The starting design is an 87-residue minibinder that lays its second and third helices against a mostly helical surface of a MarR family winged helix-turn-helix transcriptional regulator from Nocardia.

Target: MNETDRRALEIVLLEEEKSTTPGMLAERLGLTSAGVTIMLNRLEKQGYIVRSLHPTDRRRVIVMATEVADHRVRETVVPMIVETYKTLLSWYDSAELETIADFLTRVGELQRAHWQRLRDRAPYSKPEIPKMS

Starting binder: DDEDLREEVAEVIRELREEYIELVENGPDEDSILRLNGLIAEAFAAAIRFAVSARRNGEDDSEVIDLIVDFFIYVNLIIFYIIRSSS

Structure prediction before any mutation:
Amino acid sequence: MNETDRRALEIVLLEEEKSTTPGMLAERLGLTSAGVTIMLNRLEKQGYIVRSLHPTDRRRVIVMATEVADHRVRETVVPMIVETYKTLLSWYDSAELETIADFLTRVGELQRAHWQRLRDRAPYSKPEIPKMS
Amino acid sequence: DDEDLREEVAEVIRELREEYIELVENGPDEDSILRLNGLIAEAFAAAIRFAVSARRNGEDDSEVIDLIVDFFIYVNLIIFYIIRSSS
Repeated sequence: MNETDRRALEIVLLEEEKSTTPGMLAERLGLTSAGVTIMLNRLEKQGYIVRSLHPTDRRRVIVMATEVADHRVRETVVPMIVETYKTLLSWYDSAELETIADFLTRVGELQRAHWQRLRDRAPYSKPEIPKMS
Repeated sequence: DDEDLREEVAEVIRELREEYIELVENGPDEDSILRLNGLIAEAFAAAIRFAVSARRNGEDDSEVIDLIVDFFIYVNLIIFYIIRSSS
């Protein structure tokens, strides 16, 4: 399965139920109409997708991923996540992990506050110095 | 409170999904990477807090691992979309 095929399956697996069309895939993947047709034919032959009629507009085709595709996409990611997760937990005690979590929470808060000010057109202010808890 | 902490992870994943939908509907803007970075930090923080509590209580963490896998796939799709949209 090549890189483009993997991205297509990821899009189909994560999109809202029955919303993915060949045109959407072509647009998001930068493929021509002919290119996406070739890709979908290949993925269907491999058992990764099925095509069906749109629930409310039977002139439209939707693309759905099979359970085989779900397993195929996840099989390399899951072991990596589990190994990384377990290894990180083995390097730090609970107090250290709580400090790391607090640091990451504060990073998220500072970044969220920054783009919120831009969206609200607030004047620029110097970043506040975080208090240690 | 492992249920509450599991819900914190799930909430960040829902926010990540909403960010993905926003990107595909309206395209990236100059703050899209900043928002993604913030969500990544929040997701790691929530996952770590759950992991600490689960370790202390001997709880099963398989559902949170599934959420973390979904998180990873969403992040990859968002990055792919932003890069392709910038070409």

Binder helix 2 runs along the target from Y85 to W115, while helix 3 covers target L14, I81 and their neighbors. All structures and effects here come from computational predictions of the interface, not from measurements. Each step makes substitutions in the parent sequence, the best binder so far.

Problem: Is R17→K, G38→A, F72→Y plus N76→R predicted to strengthen or weaken binding? Binder R17 and N76 graze target E16 and R7, G38's backbone hydrogen-bonds to target Q111, and F72 rests on target V77, M80 and I81.

Solution: Predicted to strengthen it, so this becomes the parent sequence. Binder A38 and Y72 keep the old contacts, while K17 forms a salt bridge with target E16, and R76 with target E3 and E10. The added charge pairing plausibly helps.

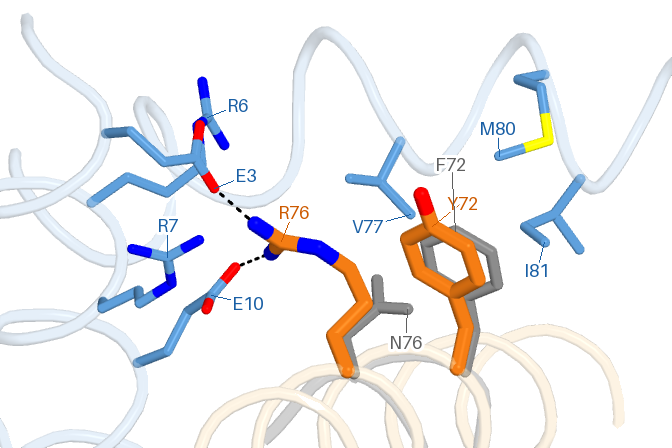
F72→Y and N76→R near target E3, E10, M80 and I81, with old side chains gray, new ones orange and target residues blue. Each close-up shows one of several predicted models, with close polar atoms joined by dashes; the text follows the consensus of the predictions, so the two can differ.

Problem: Can I order E30→K, D70→H, Y72→K and R84→E without losing binding? Binder E30 brushes target Y124, D70 pairs with target R74, Y72 covers the patch around target M80, and R84 hydrogen-bonds to target E27's backbone.

Solution: No, predicted binding drops sharply. Binder E84 finds target R7, but H70 loses the salt bridge and K72 retains only target I81. Charge on that greasy patch may be costly.

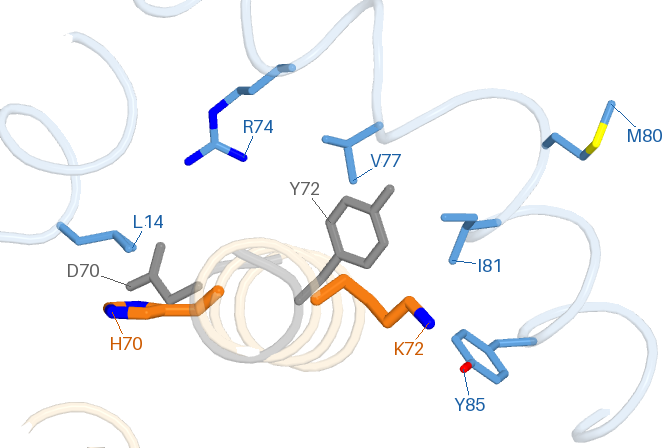
Y72→K and D70→H near target L14, R74, M80 and I81.

Problem: What is the impact of R35→K, A38→P, R56→K and F80→Y? The old residues meet, respectively, target W115, Q111, E98, and R7 with L29.

Solution: Predicted binding is about the same, and the parent sequence stays. Binder P38 nestles against target G108, Q111 and R112, perhaps offsetting the salt bridge lost at position 56.

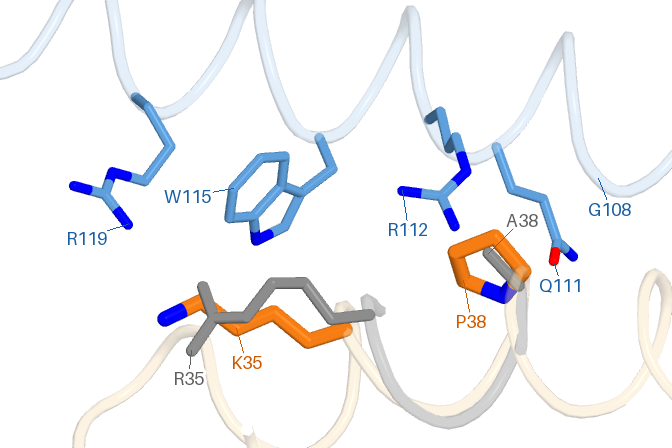
A38→P and R35→K near target Q111, R112 and W115.

Problem: Do A45→P, R55→E and F80→M strengthen or weaken binding? Binder A45 sits against target A101, L104 and T105, R55 hydrogen-bonds to the target backbone at L89 and Y92, and F80 touches target R7 and L29.

Solution: They are predicted to weaken it greatly. Binder E55 disengages and M80 loses target L29. Binder P45 keeps its neighbors, though proline may strain the helix.

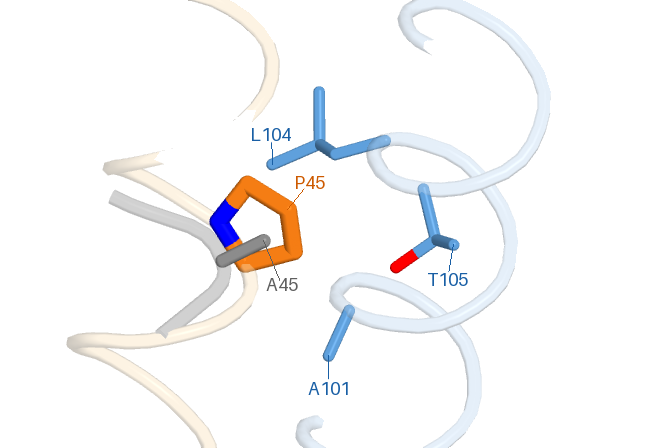
A45→P near target A101, L104 and T105.

Problem: Can I safely order E30→Y, at the binder loop residue that skims target Y124?

Solution: No, binding is expected to drop. The tyrosine reaches target L118, but contacts with target L104 and R74 disappear elsewhere, suggesting a shift in the overall fit.

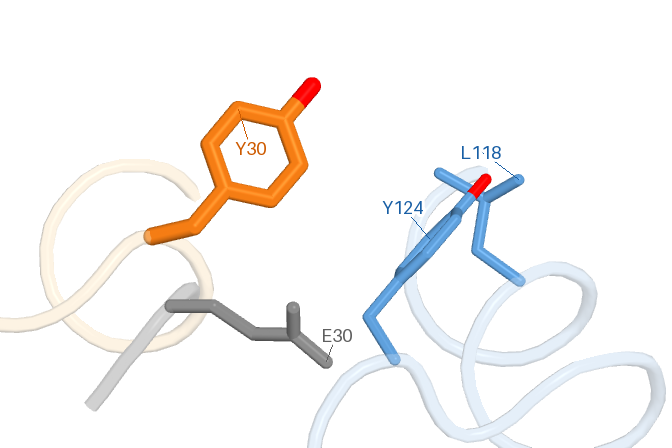
E30→Y near target L118 and Y124.

Problem: How do R55→Q, Y72→R and Y74→W affect binding? Binder R55 holds the target backbone at L89 and Y92, Y72 covers target V77, M80 and I81, and Y74 hydrogen-bonds to target L14's backbone.

Solution: Computed binding strength falls steeply. Those hydrogen bonds vanish, and binder R72 touches only target I81. As with lysine, a charge here may suit the hydrophobic surface poorly.

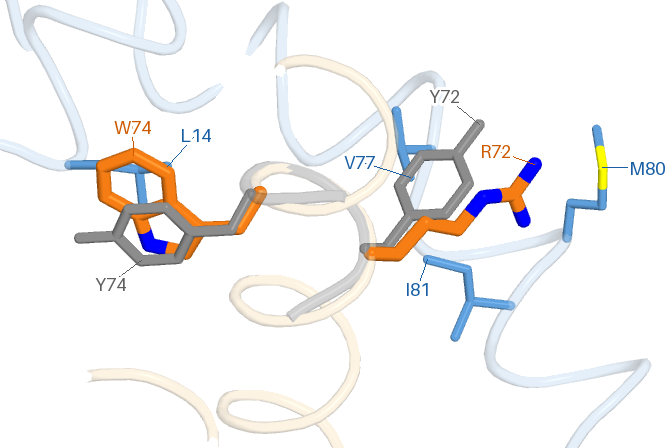
Y72→R and Y74→W near target L14, V77, M80 and I81.

Problem: Does A45→W strengthen or weaken binding? The alanine tucks against target A101, L104 and T105.

Solution: It is predicted to weaken it severely. The tryptophan meets target L104, V107 and Q111, while binder D31 and R35 leave target W115. The bulky ring probably displaces helix 2.

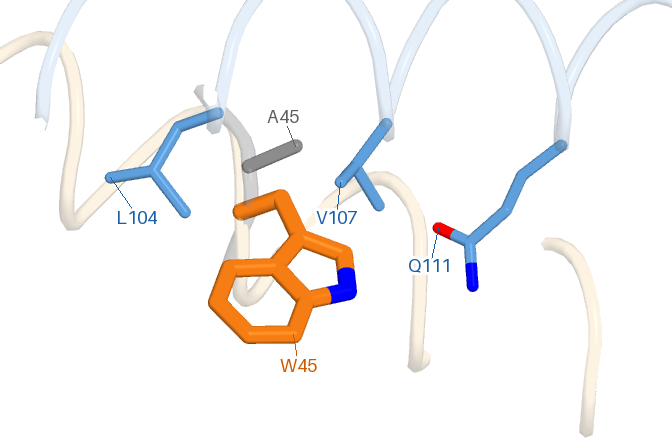
A45→W near target L104, V107 and Q111, with the old binder laid onto the new pose.

Problem: Can I order A41→Y, F50→M and I73→Y without worry? Binder A41 touches target L104 and V107, F50 has no consistent partner, and I73 lies against target E10 and L14.

Solution: No, modelled binding declines. Binder Y41 adds target Q111 and Y73 hydrogen-bonds to target V73's backbone, but binder A38 loses its hydrogen bond. The larger rings may crowd a close fit.

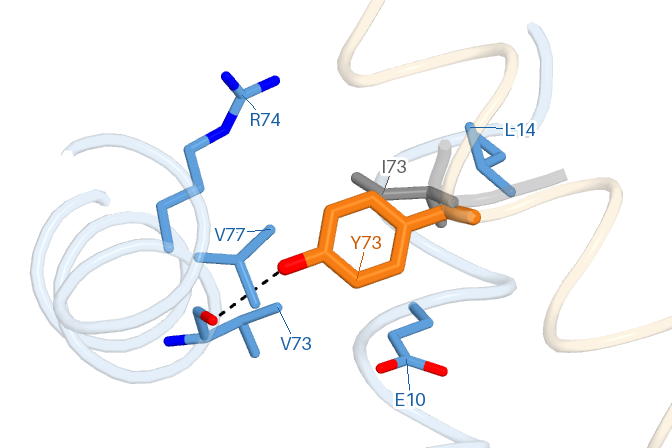
I73→Y near target E10, L14 and V73.

Problem: What does V52→P do to binding? The valine contacts target S94, L97 and E98.

Solution: Predicted binding strength decreases. Proline holds none of those contacts, and nearby binder R55 loses its bonds to the target backbone, possibly because the helix end distorts.

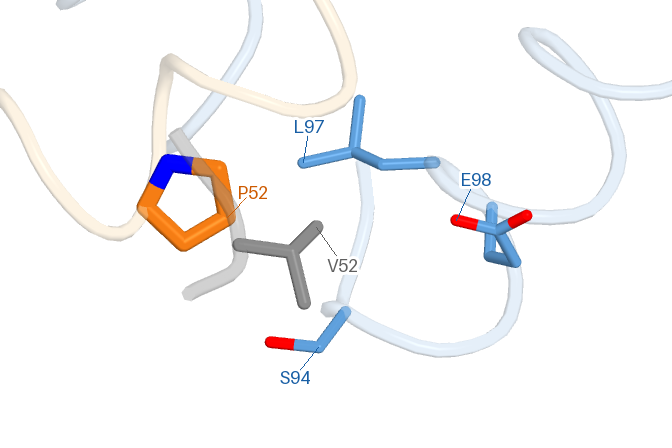
V52→P near target S94, L97 and E98.

Problem: Do E15→K, V24→E and A45→I tighten or loosen binding? Binder E15 pairs with target R112, V24 touches target R28, and A45 faces target A101, L104 and T105.

Solution: They are predicted to loosen it. Binder E24 gains a salt bridge to target R28, but K15 lets go and I45 loses target A101. Position 45 again seems short of room.

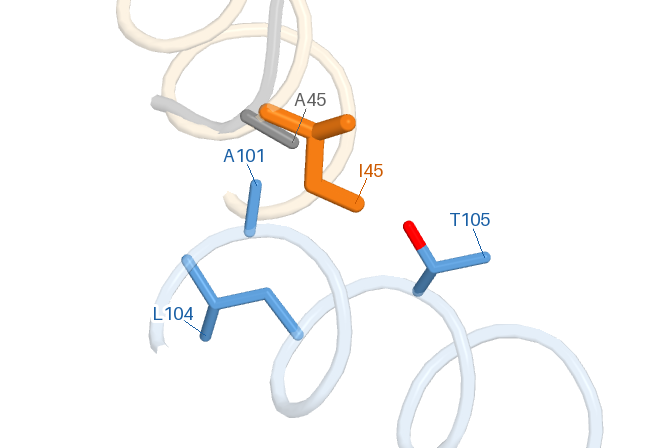
A45→I near target A101, L104 and T105.

Problem: Can I order A38→Y, E42→K and R56→E and keep binding? Binder A38 hydrogen-bonds to target Q111, while E42 and R56 pair with target R112 and E98.

Solution: Yes, predicted binding holds roughly steady, though the parent sequence stays. Both salt bridges go, but binder Y38 leans on target G108 and R112, and E56 hydrogen-bonds to target S94, which may compensate.

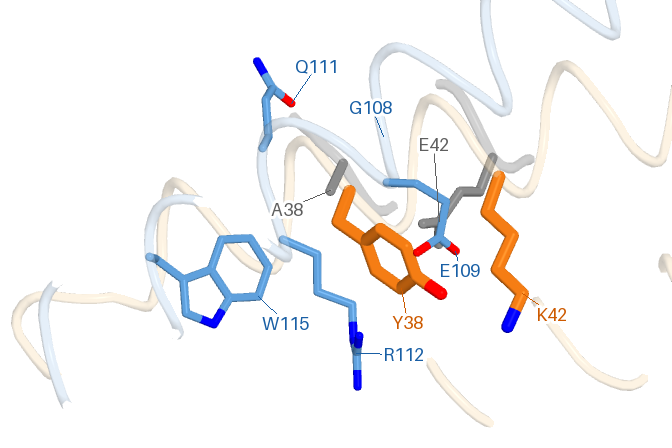
A38→Y and E42→K near target G108, Q111 and R112.

Problem: What is the effect of A38→G, R56→N and R84→P? Binder A38 bonds to target Q111, R56 pairs with target E98, and R84 holds target E27 and G30.

Solution: Computed binding weakens. Binder G38 keeps its backbone bond and N56 reaches target S94, but P84 detaches. Since other variants tolerate changes at 38 and 56, the proline is the likeliest cause.

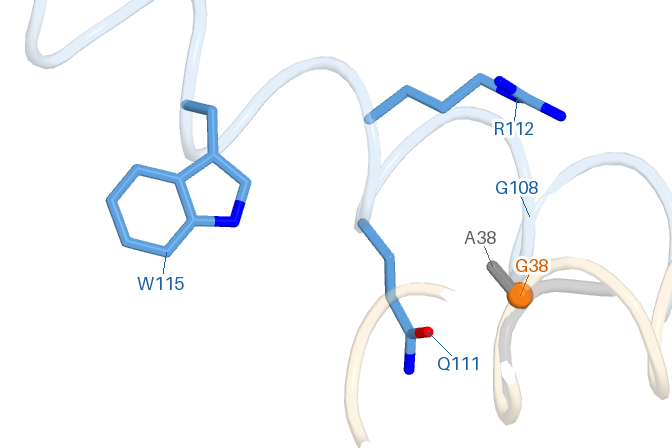
A38→G near target G108, Q111 and R112.

Problem: Does I73→A strengthen or weaken binding? The isoleucine rests against target E10 and L14.

Solution: It is predicted to strengthen it, and joins the parent sequence. Alanine keeps both partners, and binder Y20 gains a hydrogen bond to target R28. A smaller side chain may let the helices settle, consistent with the poorer variant carrying tyrosine here.

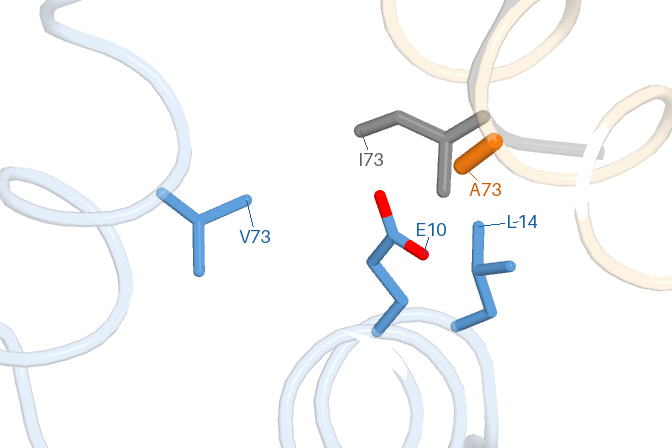
I73→A near target E10, L14 and V73.

Problem: Can I order Y20→V, I65→L and Y74→Q without losing binding? The old residues touch target R28, V82 and L14, respectively.

Solution: No, expect a large drop. Binder L65 moves to target Y85, while V20 and Q74 only graze target L14. Losing the aromatic surfaces probably matters.

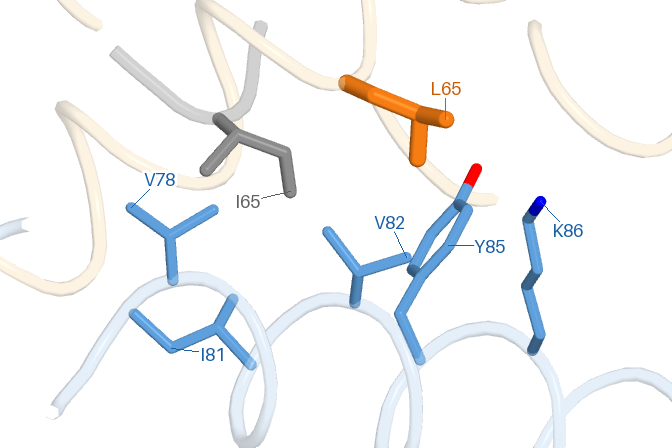
I65→L near target I81, V82 and Y85.

Problem: How does V52→L affect binding? The valine now contacts target S94 and L97.

Solution: Predicted binding strength decreases. Leucine adds target E98, while binder R55 loses its hydrogen bond to target S94. These contacts do not clearly explain the decline.

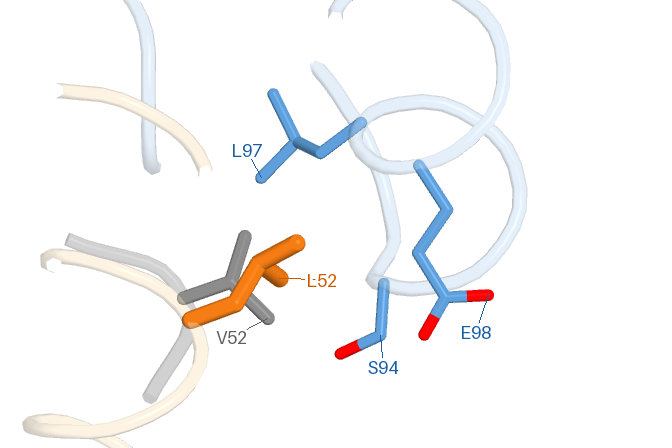
V52→L near target S94, L97 and E98.

Problem: Do D31→A, A51→M and R55→K strengthen or weaken binding? Binder D31 touches target W115, A51 meets target Y85 and L89, and R55 hydrogen-bonds to target L89 and S94.

Solution: They are predicted to strengthen it, and all enter the parent sequence. Binder M51 lies on target Y85, K55 on target L89, and A31 on target W115, L118 and R119. Binder D29 and E30 gain salt bridges to target R119 and R121, so a better-seated loop may contribute.

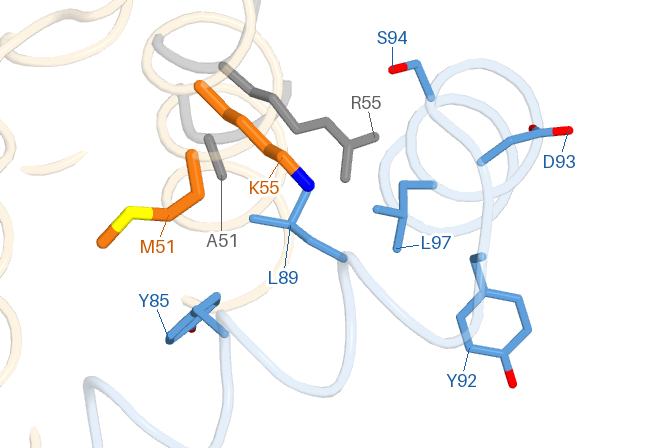
R55→K and A51→M near target Y85, L89 and S94.

Problem: Can I safely order E30→Q, R49→M and L77→A? Binder E30 pairs with target R121, R49 hydrogen-bonds to target T105, and L77 contacts target R7 and I11.

Solution: No, modelled binding falls sharply. Binder Q30 and M49 still touch the target but lose those polar links, and A77 merely brushes target L14. Any of these losses could contribute.

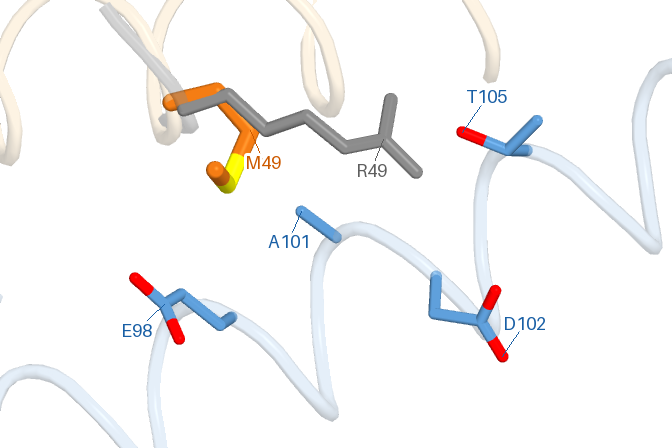
R49→M near target E98, A101 and T105.

The best design overall carries R17→K, D31→A, G38→A, A51→M, R55→K, F72→Y, I73→A and N76→R. It is predicted to bind far better than the start, with a confidently modelled interface.

Final binder: DDEDLREEVAEVIRELKEEYIELVENGPDEASILRLNALIAEAFAAAIRFMVSAKRNGEDDSEVIDLIVDFYAYVRLIIFYIIRSSS

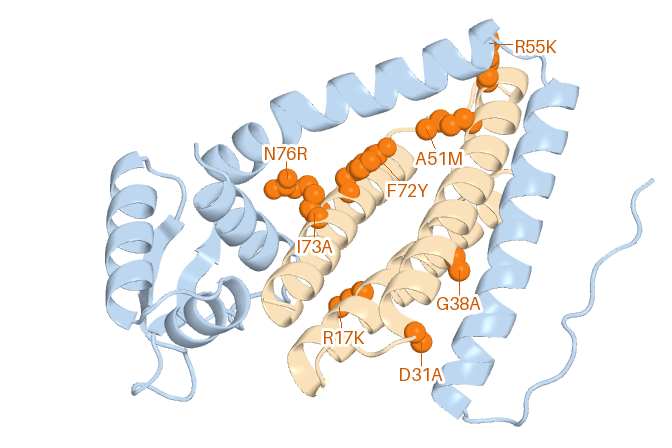
The final complex, with the target pale blue, the binder pale orange and substituted side chains as orange spheres.

The predictions favor small side chains where the helices approach closely, most clearly alanine at binder positions 45 and 73, and they prefer valine at 52 over leucine or proline. Evidence from combined substitutions is less direct, but points to aromatics at 20, 72 and 74 and leucine at 77, covering target R28, M80, I81, L14 and I11.

Around that core, they favor complementary polar partners: binder R76 facing target E3 and E10, binder E15, D29 and E30 facing target R112, R119 and R121, and binder R49 and R84 donating hydrogen bonds. A long basic residue seems to suit position 55, while 38 and 56 appear more forgiving. They argue against bulk at 41, 45 or 73, tyrosine at 30, positive charge at 72, and proline at 45, 52 or 84.